User: Here is the target, the molybdopterin synthase sulfur carrier subunit from Schistosomatidae: MTICNKKVLLFGEASELVGCKEITIQFPLSCTNKTLKDIIIEQLVKLEPLKDSLTVAVNWKYTDINTSLNQISIEEIEELAILPPISGG
And here is the starting nanobody: QVQLQESGGGLEQPGGSLRLSCATSGVGSFIYEMGWYRQAPGKQRELVATFDEVGSIKYADFVEGRFTISRDNAKNTVYLQMNGLRPEDTAVYYCHAIRYSFRTRTSYDYWGQGTQVTVSS

In silico complex, binder last:
């Protein structure tokens, strides 16, 4: 299995819980959207309280309906961001 | 926890076909290899076919182009299409998965219960 490193940007409550605004973590070369969040939370365990409410933005946009079950090439991602819930909390 | 459930085994004639299915549940994080092994009576368990998370496929030499592994990600299911069955293919066929944990940086192996394939001689 080949692993790559990617910088993850953290905003709002996500940044407060982890204690930084950006952090580099490990990813496989590809995975599905469904698995992407699980991989991030496995490595950034302090995000667990937000696991059902946080959003992962890929290149500052959500993947459209056509990519919900498709493989994502992690190496091709320019920016990953963790957005906390928008409820004003 | 990954759970694997095989189905599709049975009795066939030489030259016949069977399609094995392996449904995954229990939601592991990242499964980077899945496939099929078999064990005939009195023999060691041996690789039949596997694929990795980028879709690279490996077949055992004895497959000789008769079996095709595939997957349906929407159903979390892996298949083995078995054509040209021979009496030597008689065995219990096991689904196998390797999960990687990015938290512990270790791999975990998971096995199904197996499904019997019998090819009459």
């Amino acid at each position: 299995m080949t692993i790559c490193n990617k910088k993850v940007l953290l905003f709002g409550e996500a940044s407060e819980l982890v204690g930084c605004k950006e952090i580099t973590i490990q990813f496989p070369l590809s995975c599905t959207n469904k698995t992407l969040k699980d991989i991030i939370i496995e490595q950034l365990v302090k995000l667990e309280p937000l696991k059902d409410s946080l959003t992962v933005a890929v290149n500052w946009k959500y993947t459209d309906i056509n990519t919900s079950l498709n493989q994502i090439s992690i190496e091709e991602i320019e920016e990953l961001a963790i957005l906390p819930p928008i409820s004003g909390g | 926890q990954v759970q694997l459930q095989e189905s599709g085994g049975g009795l066939e004639q030489p030259g016949g076909s069977l399609r094995l299915s392996c449904a995954t549940s229990g939601v592991g994080s990242f499964i980077y290899e899945m496939g099929w092994y078999r064990q005939a009576p009195g023999k060691q368990r041996e690789l039949v076919a596997t694929f990795d998370e980028v879709g690279s496929i490996k077949y055992a030499d004895f497959v000789e182009g008769r079996f095709t592994i595939s997957r349906d990600n929407a159903k979390n299911t892996v298949y083995l299409q078995m054509n040209g069955l021979r009496p030597e293919d008689t065995a219990v066929y096991y689904c196998h998965a390797i999960r990687y944990s990015f938290r512990t940086r270790t791999s975990y192996d998971y096995w199904g219960q197996g499904t019997q394939v019998t090819v009459s001689s």
Where do they meet?

Advisor: Numbering runs sequentially along each chain, without an antibody scheme. In the binder's CDR3, F102 lies against target Q26, F27, P28, I39 and Q43 and makes a backbone hydrogen bond to E42, a helix residue. Binder R99 forms a salt bridge with that glutamate, and R103 hydrogen-bonds to its backbone. Binder F30, Y32 and Y100 gather around target M1, while binder E53 makes a backbone hydrogen bond to target Q71. All structures and binding changes here are computed predictions, not observations.

User: After G28->T, S29->G and T106->R, does the binder bind more or less avidly?

Advisor: More avidly, by prediction, and this mutant becomes the running best. None of these positions had a steady contact. Now G29 makes a backbone hydrogen bond to target D38, T28 grazes D38, and F30 gains target C31, while R106 stays uninvolved. Glycine may let CDR1 approach the helix more closely, though no swap is isolated.

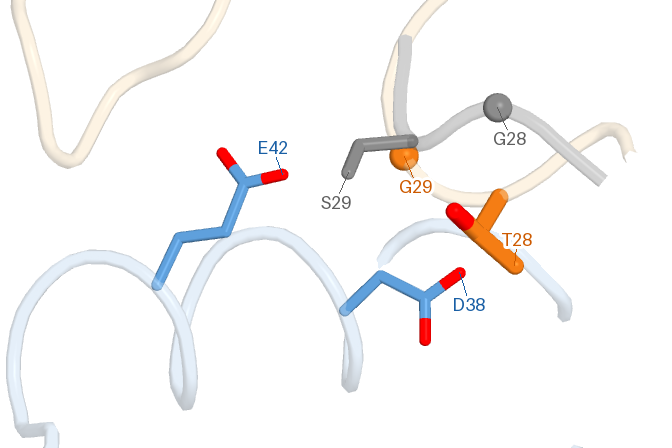
S29->G and G28->T near target D38 and E42, with old side chains gray, new ones orange and target residues blue. These views use one predicted model apiece and draw its polar contacts as dashes; the description keeps to bonds found in a majority of the models.

User: Suppose someone swaps in F30->I, E53->G, Y100->F and R103->L. Is that an upgrade?

Advisor: No, a large predicted downgrade, with no reliable pose. F30's ring rested on target M1, P28, C31 and I39, and isoleucine offers less surface. Leucine cannot reproduce R103's side-chain hydrogen bond either, but the blame could lie with any of the four.

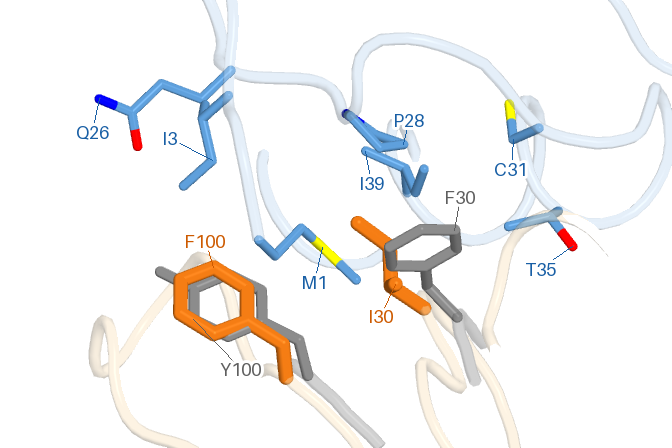
F30->I and Y100->F among target M1, I3, P28, C31 and I39.

User: Tell me whether T28->S, I98->V and R105->G affect binding.

Advisor: They don't appear to in the prediction, so the running best stands. S28 brushes target D38 as threonine did, position 98 still has no steady partner, and G105 gives up only a faint touch on target Q26. These side chains seem peripheral.

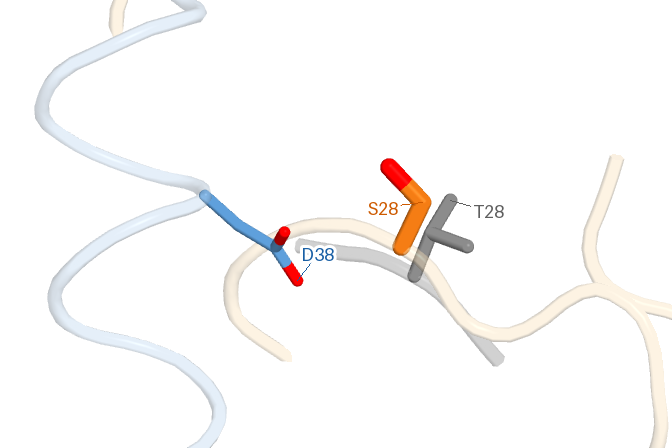
T28->S beside target D38.

User: Do E33->L and V54->L tend to improve or spoil binding?

Advisor: They are predicted to improve it, and both join the running best. Position 33 has no steady contact before or after. V54 skimmed target S30 and Q71, and L54 skims only S30, so the contacts don't explain the gain.

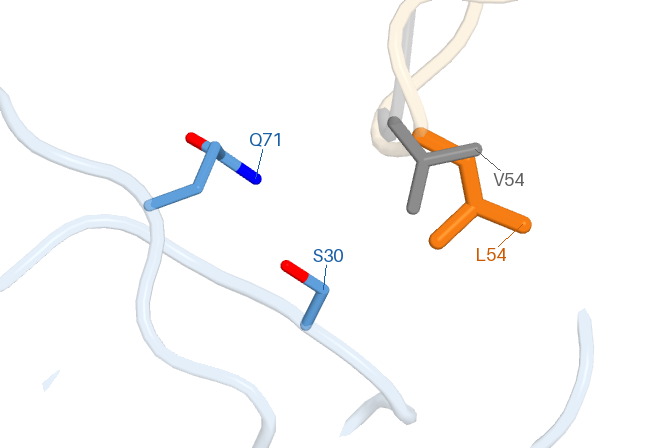
V54->L near target S30 and Q71.

User: With Y32->V, L54->I and R103->N, is binding tighter or looser?

Advisor: Much looser, the prediction says. V32 loses the tyrosine's contact with target M1. N103 keeps the hydrogen bond to target E42's backbone but no longer lies along E42 and V45. I54 gains target Q71, and binder E53 gains target C31 and T32, apparently without making up for the shorter side chains at 32 and 103.

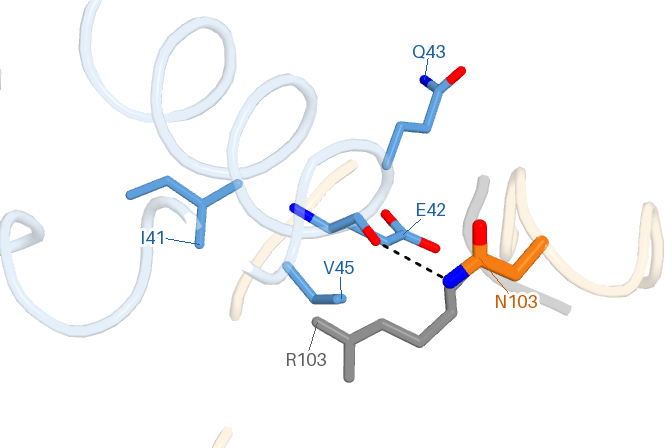
R103->N beside target I41, E42, Q43 and V45.

User: Would T28->S with Y100->N be an upgrade?

Advisor: No, a steep computed downgrade, and the binder's placement becomes uncertain. T28->S appeared earlier in a neutral mutant, so suspicion falls on Y100->N, which replaces a ring resting on target M1 with a small polar amide.

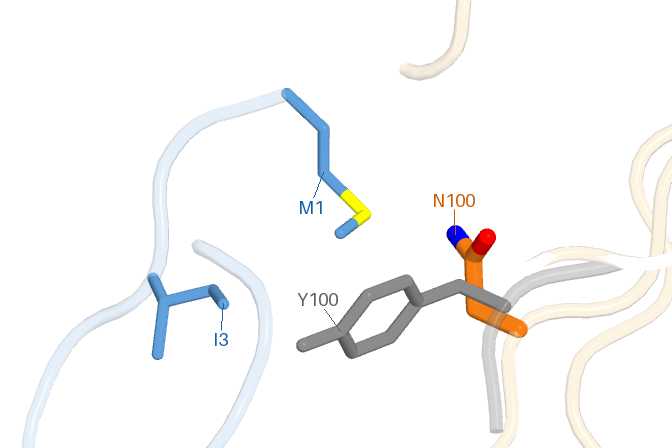
Y100->N, overlaid on the earlier pose, near target M1 and I3.

User: Do F30->T, R99->Y and F102->R affect binding?

Advisor: They seem to: predicted binding weakens sharply, leaving no trustworthy pose. R99's salt bridge to target E42 needs a positive charge, which tyrosine lacks. Both phenylalanines covered largely nonpolar surface, including target P28 and I39, probably a poor home for small threonine or charged arginine.

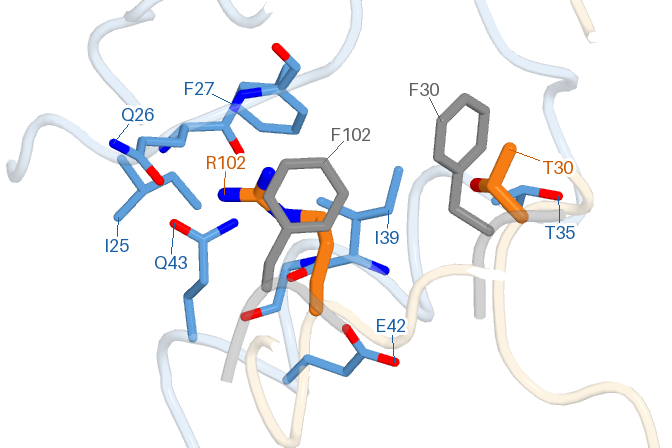
F102->R and F30->T, overlaid on the earlier pose, near target F27, T35, I39 and E42.

User: Do G29->L, E53->I and R103->N help or spoil binding?

Advisor: They spoil it badly in the prediction, and no dependable pose emerges. G29 and E53 made backbone hydrogen bonds to target D38 and Q71, respectively, which bulky or branched replacements might disturb. R103->N also recurs from an earlier poor mutant, again in company.

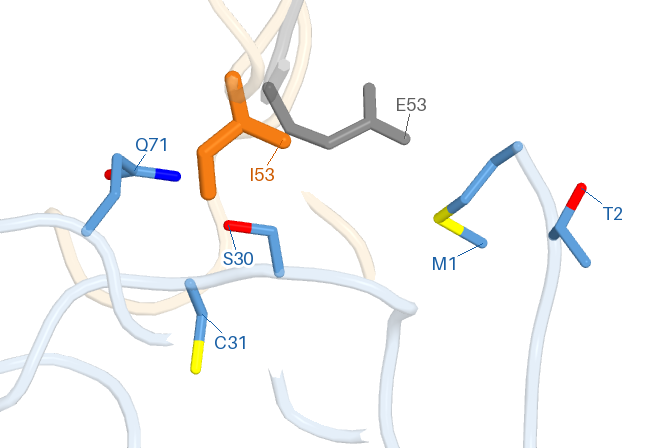
E53->I, overlaid on the earlier pose, near target S30, C31 and Q71.

User: After G29->H and F102->S, is binding more or less avid?

Advisor: Far less avid, as modelled, with the docking unresolved. Serine cannot span the patch F102 covered, from target I3 and F27 to I39 and Q43. Histidine may also crowd the spot where G29 met target D38.

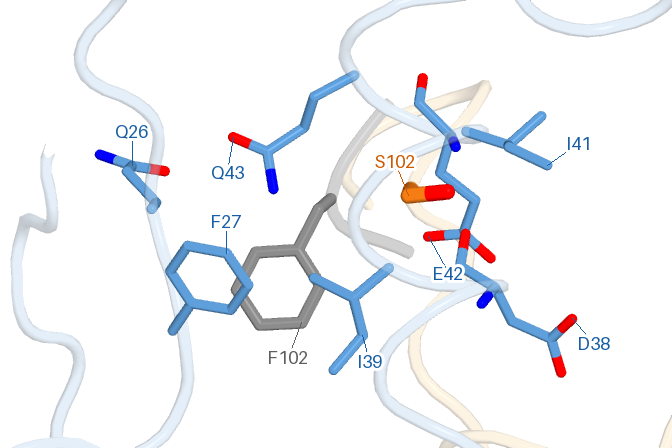
F102->S, overlaid on the earlier pose, near target Q26, F27, I39 and Q43.

User: Suppose we take F30->Y, Y32->L and F102->Y. Is that an upgrade?

Advisor: No, a major predicted downgrade, without a convincing pose. Both phenylalanine rings survive, but each gains a hydroxyl that needs room and a polar partner, perhaps unavailable around target P28 and I39. Losing Y32's ring against target M1 could also matter.

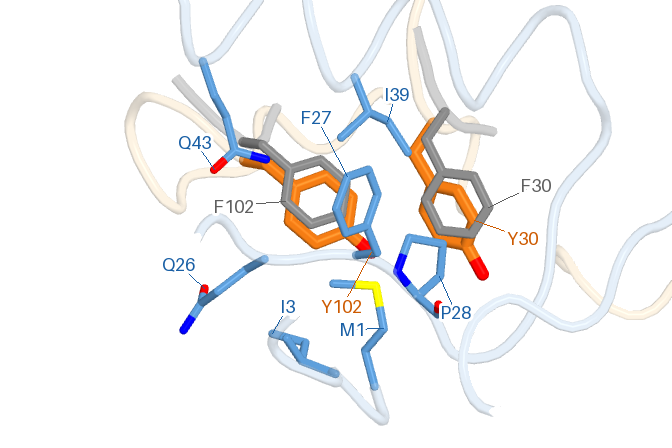
F102->Y and F30->Y among target M1, F27, P28, I39 and Q43.

User: Tell me whether Y32->F, S101->R and F102->M change binding.

Advisor: They seem to: computed binding falls steeply, and the pose is in doubt. Methionine is hydrophobic but lacks the flat face F102 presented to target F27, P28 and I39. S101 only grazed target E42, and arginine's favorable charge doesn't rescue this combination. Y32->F's share is unknown.

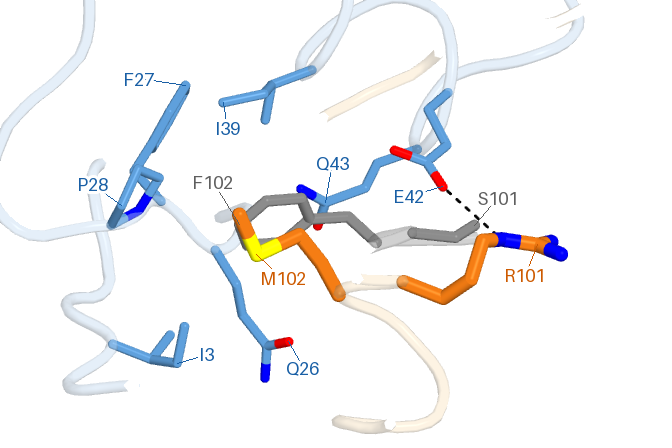
F102->M and S101->R near target F27, P28, I39 and E42.

User: Do Y32->F, L54->W, R99->A and Y100->V improve binding or spoil it?

Advisor: They are expected to spoil it severely, and the binder finds no settled position. Alanine removes the charge paired with target E42, valine removes a ring from target M1, and tryptophan adds bulk near target S30. Any of these might contribute.

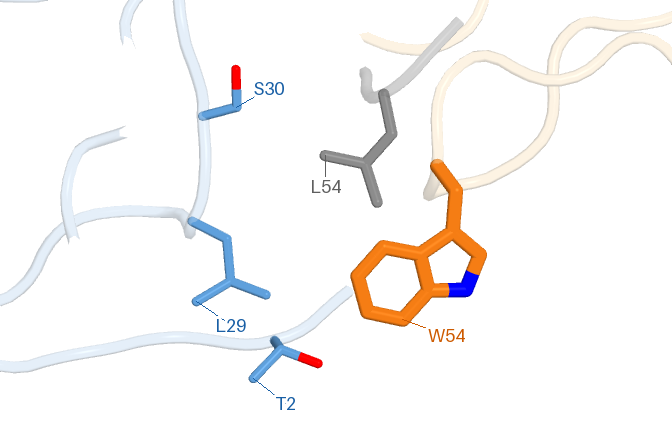
L54->W, overlaid on the earlier pose, near target T2, L29 and S30.

User: With F30->I, L54->D and Y100->G, does the binder hold on more or less tightly?

Advisor: Much less tightly, by prediction, with no credible pose. Two of the three rings around target M1 disappear, and glycine may loosen CDR3. Aspartate also brings charge to where leucine brushed target S30.

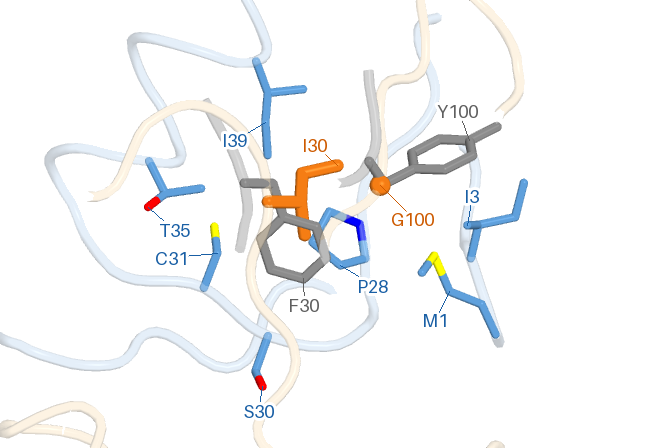
F30->I and Y100->G near target M1, I3, P28 and I39.

User: Would swapping in F30->Y, E53->Y, F102->W and R103->H be an upgrade?

Advisor: No, a large modelled downgrade, and the new contacts cannot be assigned reliably. Larger rings at 30 and 102 may overfill the space around target P28 and I39. Histidine lacks R103's reach along target E42 and V45, and E53->Y adds another unknown.

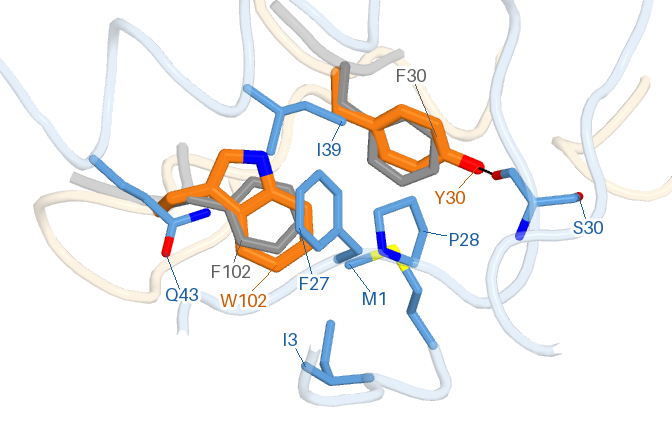
F102->W and F30->Y among target M1, F27, P28, I39 and Q43.

User: Do M34->T, E53->D, I98->Q and R105->L affect binding?

Advisor: They seem to: predicted binding improves, and all four enter the running best. D53 trades the backbone hydrogen bond to target Q71 for light touches on P28, S30 and Q71. Binder positions 34 and 98 still lack steady contacts, and L105 grazes target Q26 as arginine did. Binder V27 gains a backbone hydrogen bond to target K34, so the benefit may come indirectly from shifted loops.

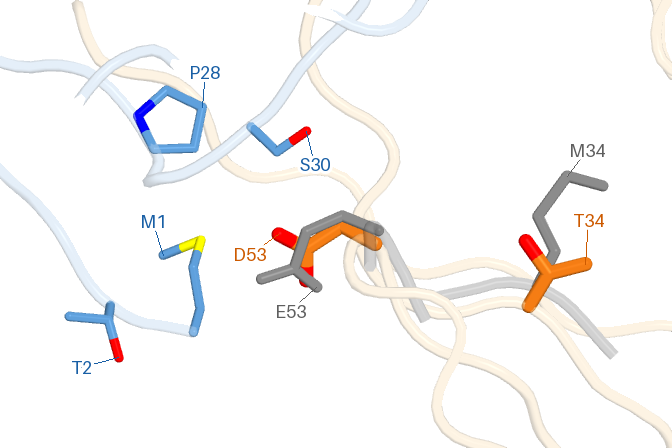
E53->D and M34->T, with target M1, T2, P28 and S30.

User: Do G29->S and Y100->F tend to help or hurt binding?

Advisor: They hurt it greatly in the prediction, leaving the pose uncertain. Restoring the original serine may disrupt G29's hydrogen bond to target D38. F100 keeps a ring for target M1 but drops the hydroxyl, and the two effects cannot be separated.

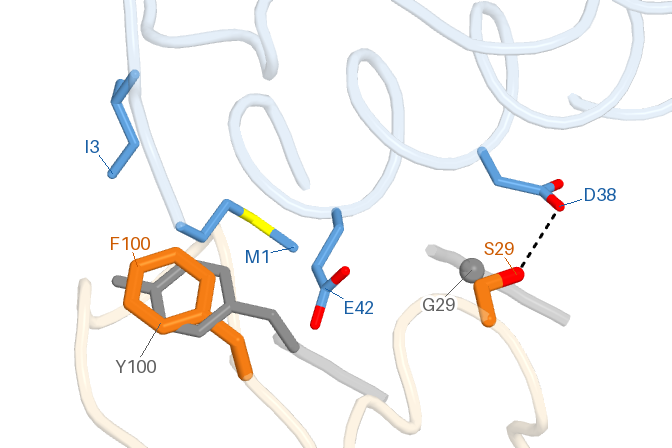
Y100->F and G29->S near target M1, I3, D38 and E42.

User: After G29->A, S101->A and L105->A, is binding more or less avid?

Advisor: Far less avid, it is predicted. A29 loses the hydrogen bond to target D38 and merely skims T35, D38 and E42. Binder V27 loses its bond to target K34, and L54 its packing on target L29. A101 still grazes target E42, while A105 leaves target Q26. Y100 gains target I3 and R103 a further backbone bond to E42, to no avail. Even a methyl at 29 may displace CDR1, though it isn't tried alone.

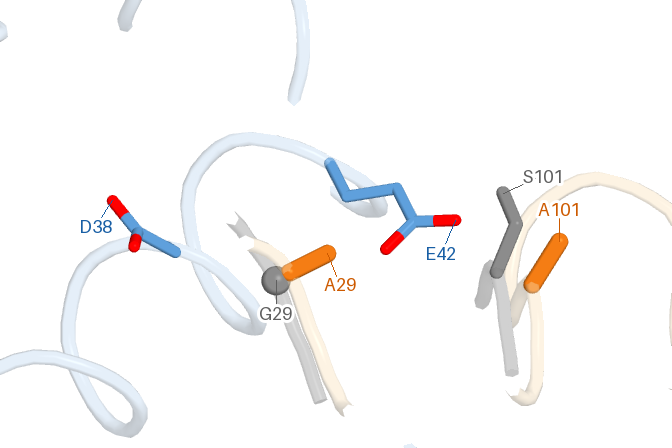
G29->A and S101->A beside target D38 and E42.

User: Suppose someone swaps in L54->I, S101->E and R103->H. Is that an upgrade?

Advisor: No, a heavy predicted downgrade, with no secure pose. Glutamate at 101 would put negative charge beside target E42, plausibly repelling it. The swaps also replace L54, which lay against target L29, and shorten the side chain that ran along target E42 and V45.

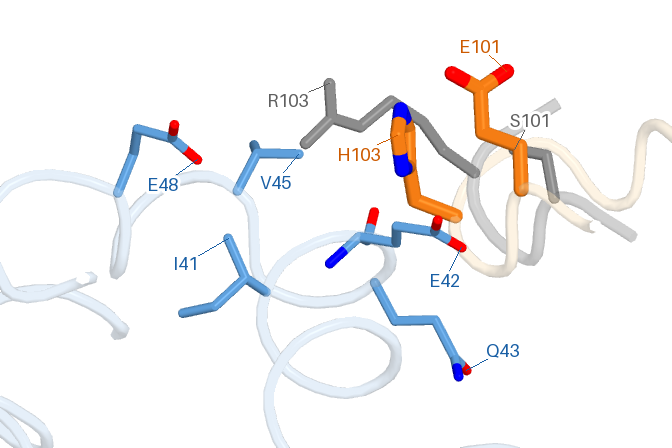
R103->H and S101->E, overlaid on the earlier pose, near target E42, V45 and E48.

User: Which design is best overall, and what does this target want?

Advisor: The best carries G28->T, S29->G, E33->L, M34->T, E53->D, V54->L, I98->Q, R105->L and T106->R. It is predicted to bind far better than the start, with moderate confidence in the interface.
Its sequence is: QVQLQESGGGLEQPGGSLRLSCATSGVTGFIYLTGWYRQAPGKQRELVATFDDLGSIKYADFVEGRFTISRDNAKNTVYLQMNGLRPEDTAVYYCHAQRYSFRTLRSYDYWGQGTQVTVSS

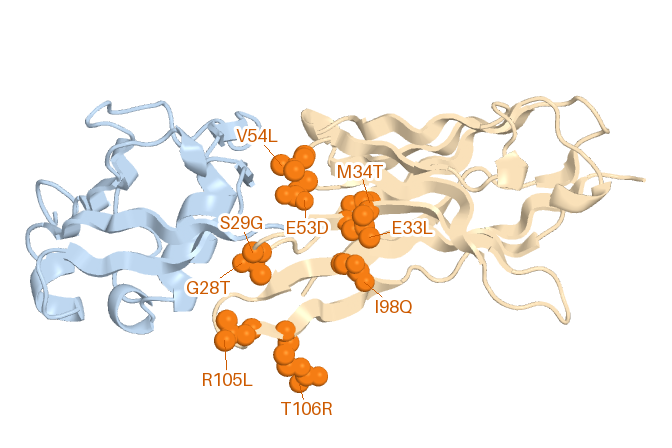
The whole final complex, target pale blue and binder pale orange, with side chains that differ from the start as orange spheres.

Advisor: The predictions favor phenylalanines at binder 30 and 102, covering the surface around target P28 and I39, and tyrosines at 32 and 100 against target M1. Target E42 calls for long, positive side chains, supplied by binder R99 and R103, apparently with a small serine at 101. Glycine at binder 29 accompanies CDR1's backbone hydrogen bonds to target D38 and K34, and leucine at binder 54 meets target L29.

The predictions disfavor any side chain at 29, reshaping those four rings, replacing either arginine, or adding negative charge near target E42. Since swaps always come in groups, each preference is an inference. The predicted gains all come from keeping the aromatic and arginine contacts while varying the positions around them.